# Sequence changes in an antibody Fv designed against a DUF3168 protein

The target is a DUF3168 domain-containing protein from Mesorhizobium.

Target sequence: MTLSSEFQQRLRDIDPPLFRLVAGAAAWASLNGEPKTTPAAFVLVEEEHSGENERMTGNVLQRTEADVAVIIVTRNVSDATGGAAADDIEILKEAVRGALIGFEPTSVNNADVVEHISSNLLKAKNGHVWQRELFGAGYYLVEKS

Starting Fv, numbered sequentially along each chain: VH: QVQLQESGPGLVKPSETLSLTCTVSGFSLSNPVVHWVRQAPGKGLEWLGVITPSGRTYYNTPFTSRLTISVDTSKNQFSLKLSSVTAADTAVYYCARVDLGGFEHWGQGTLVTVSS VL: EIVLTQSPDFQSVTPKEKVTITCRASQSISDYLHWYQQKPDQSPKLLIKHASQLQSGIPSRFSGSGSGTDFTLTINSLEAEDAATYYCQQRYDTKSTFGQGTKLEIK

Backbone model:
């Protein structure tokens, strides 16, 4: 299990379910226009930065910080009936944050809990809204013995 | 760890309101969410509805006019009210909870009989 | 509404046989399908989540497969304790639904 797949599983397990599609970098890279099903979430590890080796001798140990983006794509439709599908971007943002903030990844070594970094609108066109939710994940890279 | 327990009257008269409580205890996610499911004698499972931590409710379509699900977060109690009951509402009522994708936790269920 | 149709409704089986139960969805639900076992006078018990993920504590003779519309629960080498009713459930839509159930009886 990778960090990306662990994030994806957290999003798939949102209760009640809100996303029709949860996918990673491969699906994102092959996307042609809007996803066929919405609401959709794409998990991208955008950046990883490692500090210097923390050990003078023995196995390598490095602190690493990852920036993990969740790209939310939904139709730009306001539904006044209540109980409708969760197409409202604010509902989707709240759900993603609730699933990810404070969870401790197990796919990496000695992970810190996940934190929210930023949110920004990527684009709004063709009746769709694309929102980027950025999260920080800290962990260690270790040398295999 | 997580435990759910349904409680309420076992007998309800036709046309009255069925009222049940689900009490949750143990370690749980930061946002409490409970689903209600029922099973008529000898029949299959029927999902009734859910309430989200923000107070939004989602009901199975046939029940939207009769069903009310609510929560008292100070007591970790979820409530179900079903109005205008008939014999068709006789069932075992369960509350259930999701950890990782499915309903990992169920109450023991409580039988409600609708009879004069 | 997403309808789940199980097959068969009932099956009488011999111990140690391989048993297959199917669940078909009225539309694609990806892998958002879960399987439950229910014995008489008991609450349902989660067996398989997300079509193929075995729940902790469930014997390895149980397995699940499928994606989209067609899903299968398999019991390899049936044991007497597996006599029960089995349900599939979709949690793809916010409004969940269950299949009608498949009752397994031991000969």
């Amino acid at each position: 299990m990778t960090l990306s797949s662990e994030f994806q599983q957290r999003l798939r397990d949102i209760d009640p379910p809100l996303f029709r599609l949860v996918a990673g970098a491969a699906a994102w890279a092959s996307l042609n226009g809007e996803p066929k099903t919405t609401p959709a979430a794409f998990v991208l590890v955008e950046e990883e930065h490692s500090g210097e080796n923390e050990r003078m001798t023995g196995n390598v140990l490095q602190r690493t910080e990852a920036d993990v983006a969740v790209i939310i794509v939904t139709r730009n439709v306001s539904d006044a009936t209540g109980g409708a599908a969760a197409d409202d971007i604010e509902i989707l943002k709240e759900a993603v944050r609730g699933a990810l903030i404070g969870f401790e990844p197990t796919s990496v070594n000695n992970a810190d809990v996940v934190e929210h970094i930023s949110s920004n609108l990527l684009k709004a066109k063709n009746g769709h809204v694309w929102q980027r939710e950025l999260f920080g994940a800290g962990y260690y890279l270790v040398e295999k013995s | 760890q997580v435990q759910l327990q349904e409680s309420g009257p076992g007998l309800v008269k036709p046309s009255e309101t069925l009222s049940l409580t689900c009490t949750v205890s143990g370690f749980s996610l930061s946002n409490p969410v409970v689903h209600w499911v029922r099973q008529a004698p000898g029949k299959g499972l029927e999902w009734l509805g859910v309430i989200t931590p923000s107070g939004r409710t989602y009901y199975n379509t046939p029940f939207t006019s009769r069903l009310t699900i609510s929560v008292d977060t100070s007591k970790n109690q979820f409530s179900l009210k079903l109005s205008s009951v008939t014999a068709a509402d006789t069932a075992v009522y369960y509350c259930a909870r999701v950890d990782l994708g499915g309903f990992e936790h169920w109450g023991q269920g409580t039988l409600v009989t609708v009879s004069s | 509404e997403i309808v789940l149709t199980q097959s068969p409704d009932f099956q009488s089986v011999t111990p140690k046989e391989k048993v297959t139960i199917t669940c078909r969805a009225s539309q694609s639900i990806s892998d958002y399908l879960h399987w439950y076992q229910q014995k008489p006078d008991q609450s349902p018990k989660l067996l398989i989540k997300h079509a193929s993920q075995l729940q902790s504590g469930i014997p390895s003779r149980f397995s699940g497969s499928g994606s989209g519309t067609d899903f299968t629960l398999t019991i390899n080498s049936l044991e007497a304790e597996d006599a029960a009713t089995y349900y599939c459930q979709q949690r793809y839509d916010t409004k969940s639904t269950f299949g009608q159930g498949t009752k397994l009886e031991i000969k």

Nothing here has been assayed; all structures and effects on binding are model predictions.

## 1. VH S54→N and VL R91→Q

The first step changes VH S54 in CDR-H2, which grazes target E94, and VL R91 in CDR-L3, which forms a salt bridge with target D15 and lies against target P17. The variant ranks worse than the starting design, which remains the running best. The model cannot place it reliably on the target. Loss of the positive charge facing target D15 is a likely cause, although the two changes are not separated.

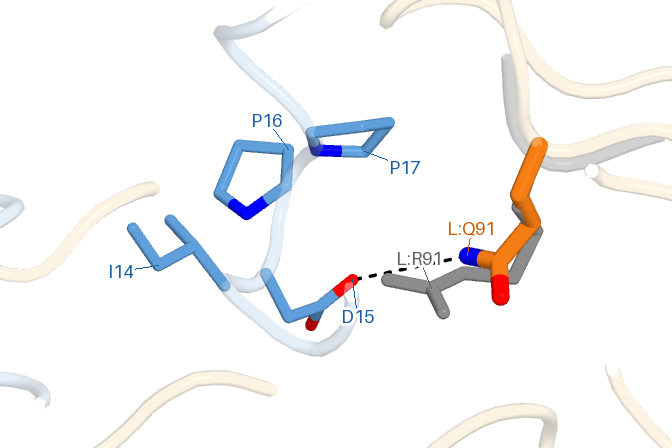
VL R91→Q, with the old side chain in gray, the new one in orange and target I14, D15, P16 and P17 in blue. In every panel, a dashed line is a polar contact in that particular model; only those that persist from model to model count as bonds in the text.

## 2. VH S30→P

Proline replaces VH S30, a CDR-H1 residue with no persistent target contact. The change is predicted to be neutral and is not kept. Proline does not engage the target either, which may explain why its rigid ring is tolerated. Elsewhere, the backbone hydrogen bond from VL Y92 to target R20 disappears at no evident cost.

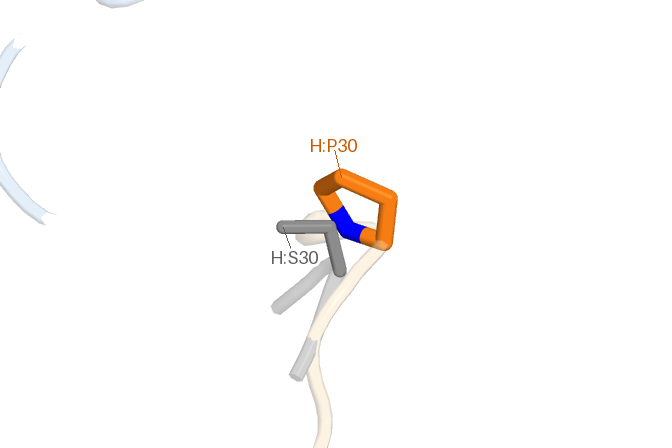
VH S30→P, with no target residue near enough to draw.

## 3. VL Y92→Q

VL Y92 in CDR-L3 rests against target R20 and hydrogen-bonds to it through the backbone. With glutamine here, predicted affinity decreases, so tyrosine stays. No dependable binding mode emerges. Since the backbone bond appears dispensable in step 2, the more probable loss is the broad aromatic surface that tyrosine offers the arginine.

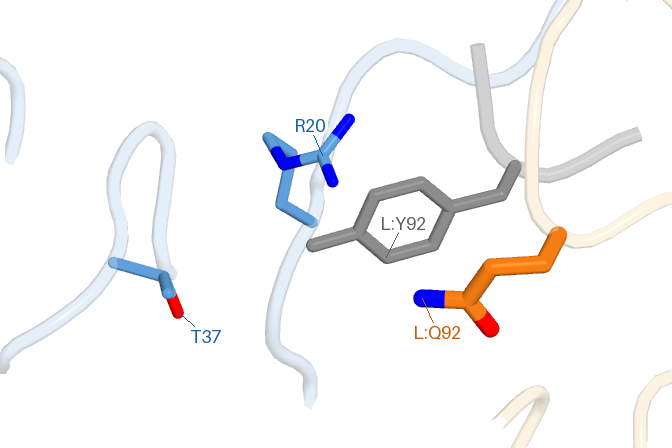
VL Y92→Q beside target R20 and T37.

## 4. VH L100→P and VL R91→K

VH L100 in CDR-H3, in marginal contact with target D13, becomes proline, while VL R91, the partner of target D15 and P17, becomes lysine. The pair scores far below the running best and is discarded. Its position on the target is uncertain. Lysine keeps the charge but lacks the reach and flat, hydrogen-bonding guanidinium group of arginine, and proline restricts the loop backbone. This step alone cannot tell which matters.

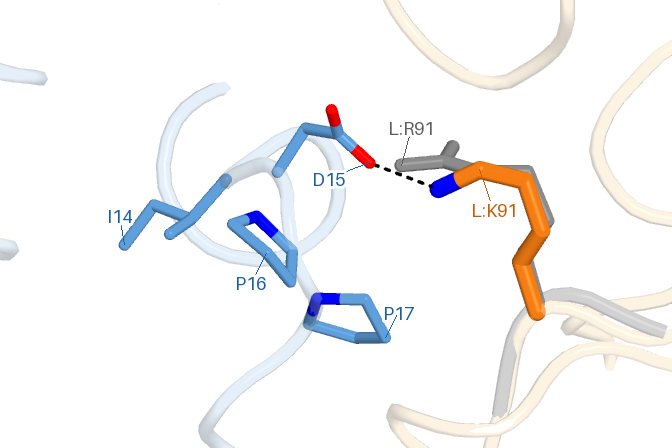
VL R91→K with target I14, D15, P16 and P17.

## 5. VH R56→K

Lysine replaces VH R56 in CDR-H2, which leans on I91 in a target helix. The variant ranks about level with the running best, and arginine is retained. Lysine only brushes target I91, and the backbone bond from VL Y92 to target R20 is again absent. Close packing at VH 56 seems to contribute little.

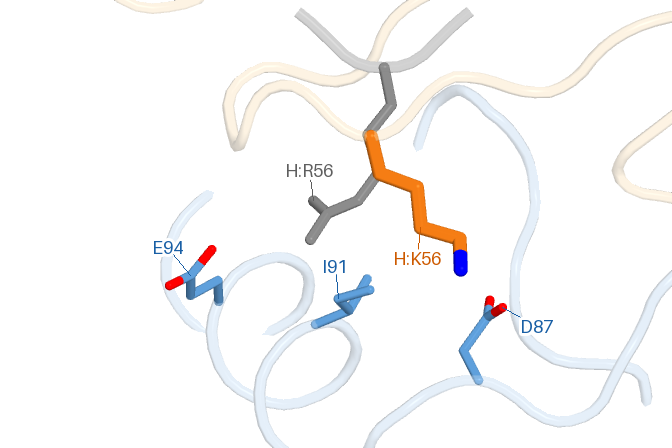
VH R56→K near target D87, I91 and E94.

## 6. VL D93→Y

VL D93 in CDR-L3 forms a salt bridge with target R20. Changing it to tyrosine is predicted to be strongly deleterious, and the running best stands. The model finds no convincing arrangement of the complex. Tyrosine both removes a complementary charge and puts a large ring in place of a short side chain, and either could account for the result.

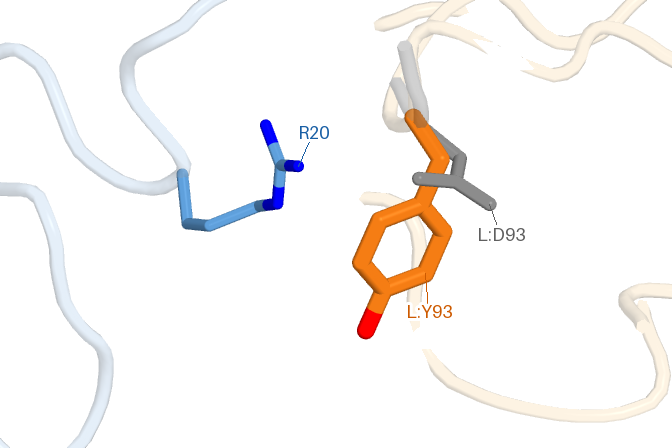
VL D93→Y next to target R20.

## 7. VH G101→D

Aspartate replaces VH G101, a CDR-H3 residue that just reaches target D13. The variant is far inferior by the score and is dropped. It has no reliably modelled pose. Plausibly the site has little room for a side chain, or the loop needs the backbone freedom of glycine. A carboxylate near target D13 may add repulsion.

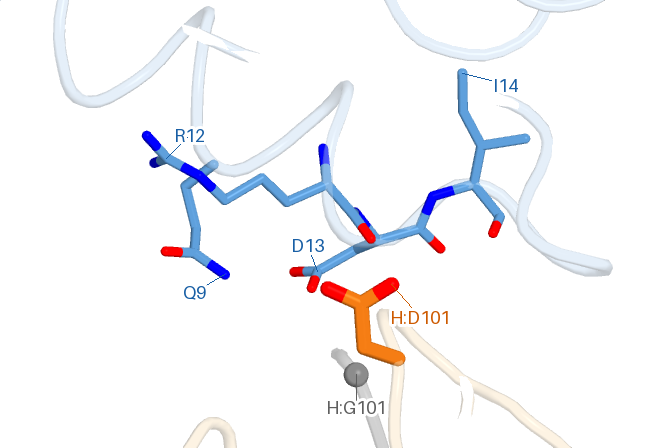
VH G101→D laid onto the earlier design's pose, with target Q9, R12, D13 and I14.

## 8. VH L100→P

VH L100, which touches target D13 only lightly, now becomes proline on its own. Predicted affinity increases, and this variant becomes the running best. Proline packs against target D13, while VL H50 loses its hydrogen bond to that residue. The ring may hold CDR-H3 in a shape that suits the surface. By inference, the large drop in step 4 stems from VL R91→K, alone or through the combination.

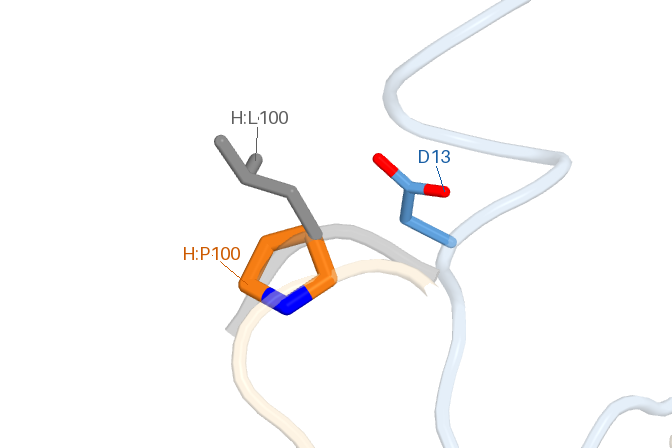
VH L100→P beside target D13.

## 9. VH G101→Y and VL R91→G

Tyrosine replaces VH G101, at the edge of contact with target D13, and glycine replaces VL R91, which pairs with target D15 and packs against P17. The design ranks far worse than the running best and is set aside. Its contacts cannot be assigned with confidence. Crowding in CDR-H3 and removal of the salt bridge would both fit earlier steps, but their shares are unknown.

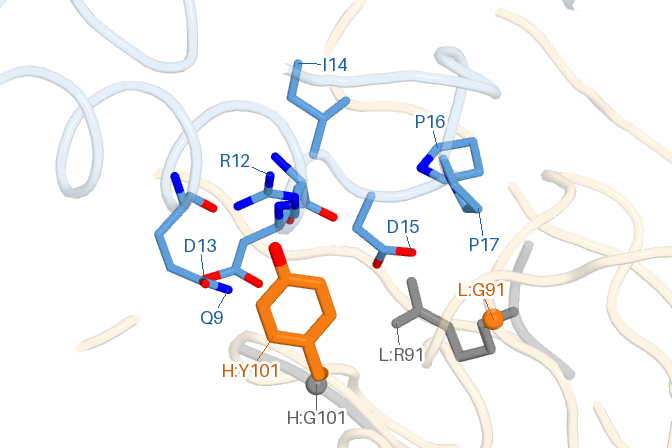
VL R91→G and VH G101→Y laid onto the earlier design's pose, with target Q9 and R12 through P17.

## 10. VH V33→H and VH P100→Y

VH V33 in CDR-H1, which skims target D15, becomes histidine, and VH P100, packed against target D13, becomes tyrosine. The result scores below the running best, so neither change is carried forward.

Histidine packs against target D15 and hydrogen-bonds to its backbone, whereas tyrosine hardly reaches target D13. VL H50 gains contact with target R12 and a hydrogen bond to D13, but VH V50 loses its contact with target P16. Giving up the proline may outweigh the new contacts, though the histidine could also be unfavorable.

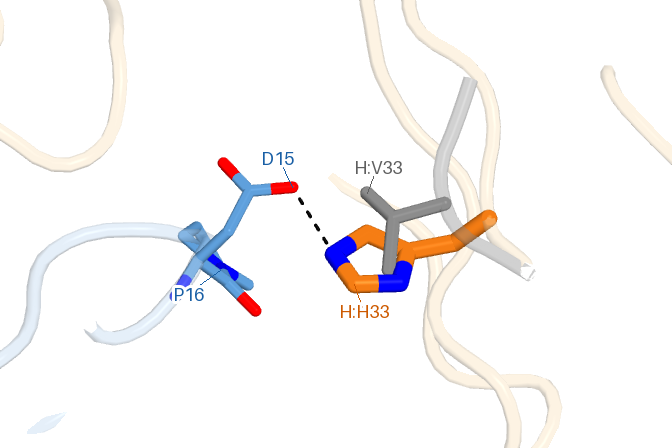
VH V33→H with target D15 and P16.

## 11. VH R56→L

In the running best, VH R56 packs against target I91 and also forms a salt bridge with target E94. Leucine leaves predicted affinity essentially unchanged and is not adopted. It preserves the packing but cannot pair with the glutamate. Together with step 5, this suggests a tolerant position whose charge adds little.

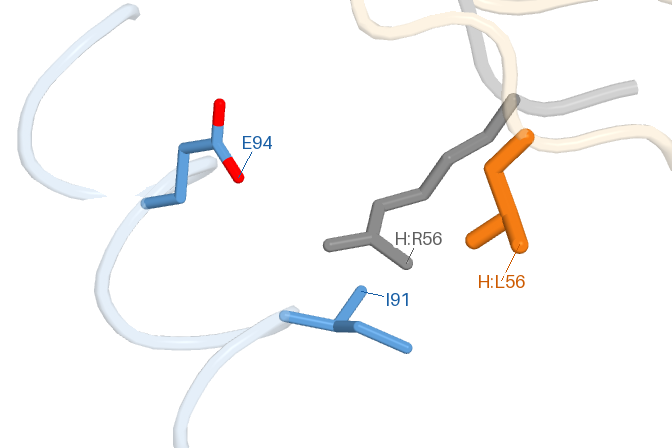
VH R56→L near target I91 and E94.

## 12. VH F103→K

Lysine replaces VH F103, a CDR-H3 residue without a stable target contact. The variant is superior by the score and becomes the running best.

Lysine makes no lasting contact either, but the interface shifts elsewhere. VL D31 forms a salt bridge with target R12, framework residue VL K49 forms one with target D13, and VL H50 hydrogen-bonds to the backbone of target R12. The packing of VH P100 against target D13 is lost, as is the bridge from VL D93 to target R20. The benefit is presumably indirect, perhaps through the shape of CDR-H3 or the pairing of VH and VL. It also suggests that the missing bridge alone does not explain step 6.

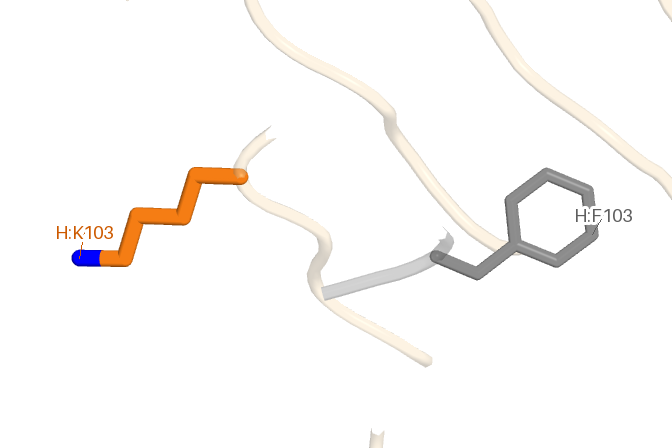
VH F103→K, with the old binder laid onto the new pose and no target residue near enough to draw.

## 13. VH S54→Q and VL T94→P

VH S54, in slight contact with target E94, becomes glutamine, and VL T94 in CDR-L3, which sits against target P16, becomes proline. The pair is predicted to be beneficial, and both changes enter the running best. The longer glutamine packs against target E94, while proline lightly touches target P16, P17 and L18. Added reach, a stiffer CDR-L3 or both may be responsible, as neither change is tested alone.

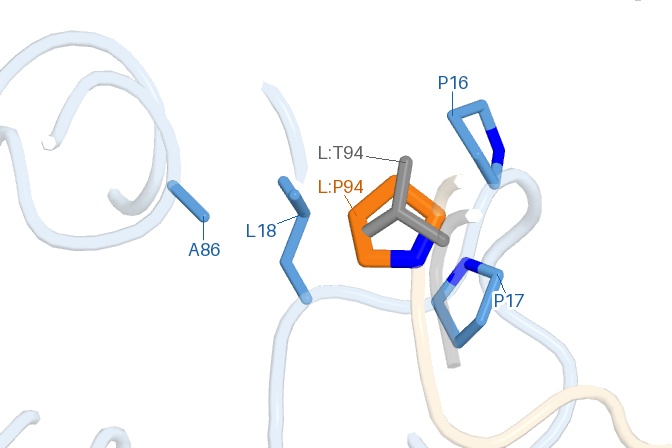
VL T94→P with target P16, P17, L18 and A86.

## 14. VH Q54→D

Aspartate replaces VH Q54, which lies against target E94. Predicted affinity decreases relative to the running best, and glutamine is kept. Aspartate holds no steady contact, and VH H35 loses its packing against target D15. A shorter, negatively charged side chain is probably a poor neighbor for the glutamate.

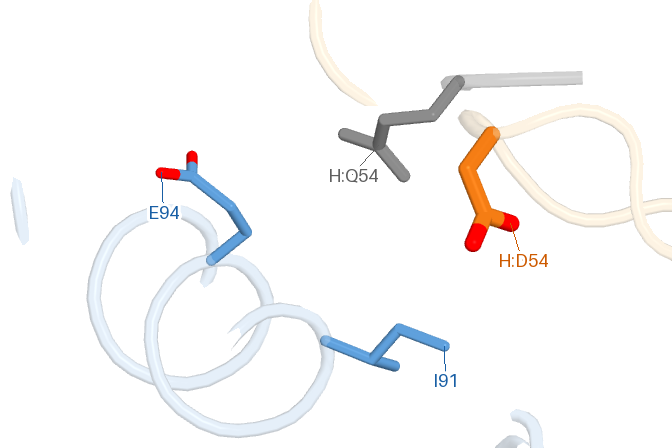
VH Q54→D near target I91 and E94.

## 15. VH G101→E

VH G101, now grazing target R10 and D13, becomes glutamate. The variant ranks worse than the running best, so glycine remains. Glutamate forms a salt bridge with target R10, and VH R56 gains one with target E94, so the new contacts do not explain the result. As with aspartate and possibly tyrosine here, the cost may lie in added bulk or lost backbone freedom.

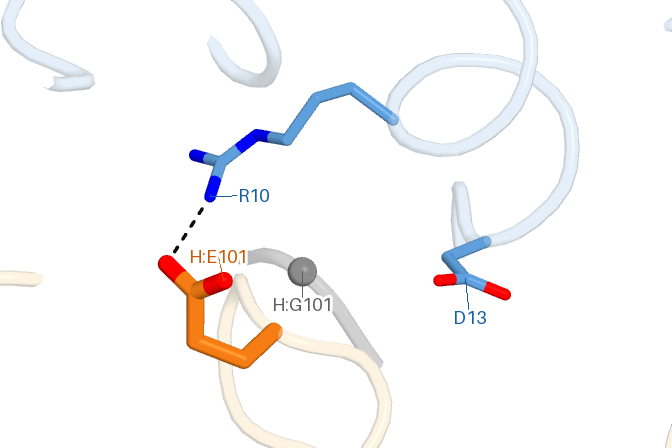
VH G101→E with target R10 and D13.

## Overall best design

The best design is that of step 13, carrying VH S54→Q, VH L100→P, VH F103→K and VL T94→P. It ranks far better than the starting design, and its interface is predicted with confidence.

Final sequence: VH: QVQLQESGPGLVKPSETLSLTCTVSGFSLSNPVVHWVRQAPGKGLEWLGVITPQGRTYYNTPFTSRLTISVDTSKNQFSLKLSSVTAADTAVYYCARVDPGGKEHWGQGTLVTVSS VL: EIVLTQSPDFQSVTPKEKVTITCRASQSISDYLHWYQQKPDQSPKLLIKHASQLQSGIPSRFSGSGSGTDFTLTINSLEAEDAATYYCQQRYDPKSTFGQGTKLEIK

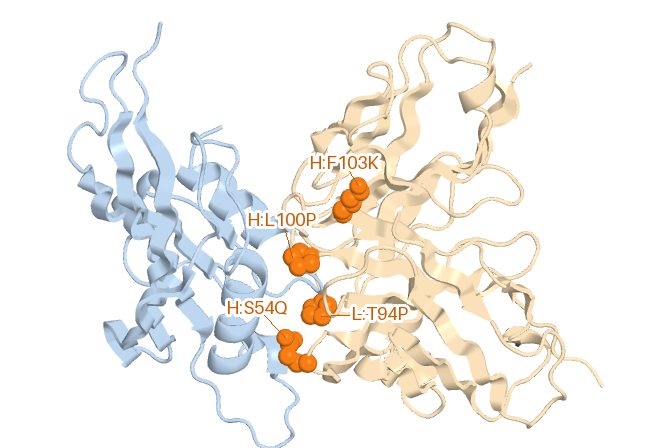
The final complex, with the target in pale blue, the binder in pale orange and the side chains that differ from the start as orange spheres.

## What the predictions favor against this target

The modelled interface centers on the target loop from D15 to R20. The predictions favor arginine at VL 91 to pair with target D15, supported by a hydrogen bond from VH H35 and packing from VH V33 and V98. VH V50, T52 and Y58 supply nonpolar surface for target P16. An aromatic ring is favored at VL 92 against target R20, and VL Y32 hydrogen-bonds to the backbone of target F19.

The adjoining helix is met by charged and polar groups: VL D31 at target R12, VL K49 at target D13, VL H50 at both, and VL Q53 at target Q9. Opposite target E94, glutamine is preferred to aspartate at VH 54, while VH 56 accepts arginine, lysine or leucine beside target I91. Proline at VH 100 and lysine at VH 103 are favored, probably for their effect on conformation. Proline at VL 94 has support only together with VH Q54.

The predictions argue against replacing VH G101, putting a bulky ring at VL 93 or removing the ring at VL 92. Every variant lacking VL R91 also ranks worse, although each carries a second change. New salt bridges or hydrogen bonds do not by themselves ensure higher predicted affinity.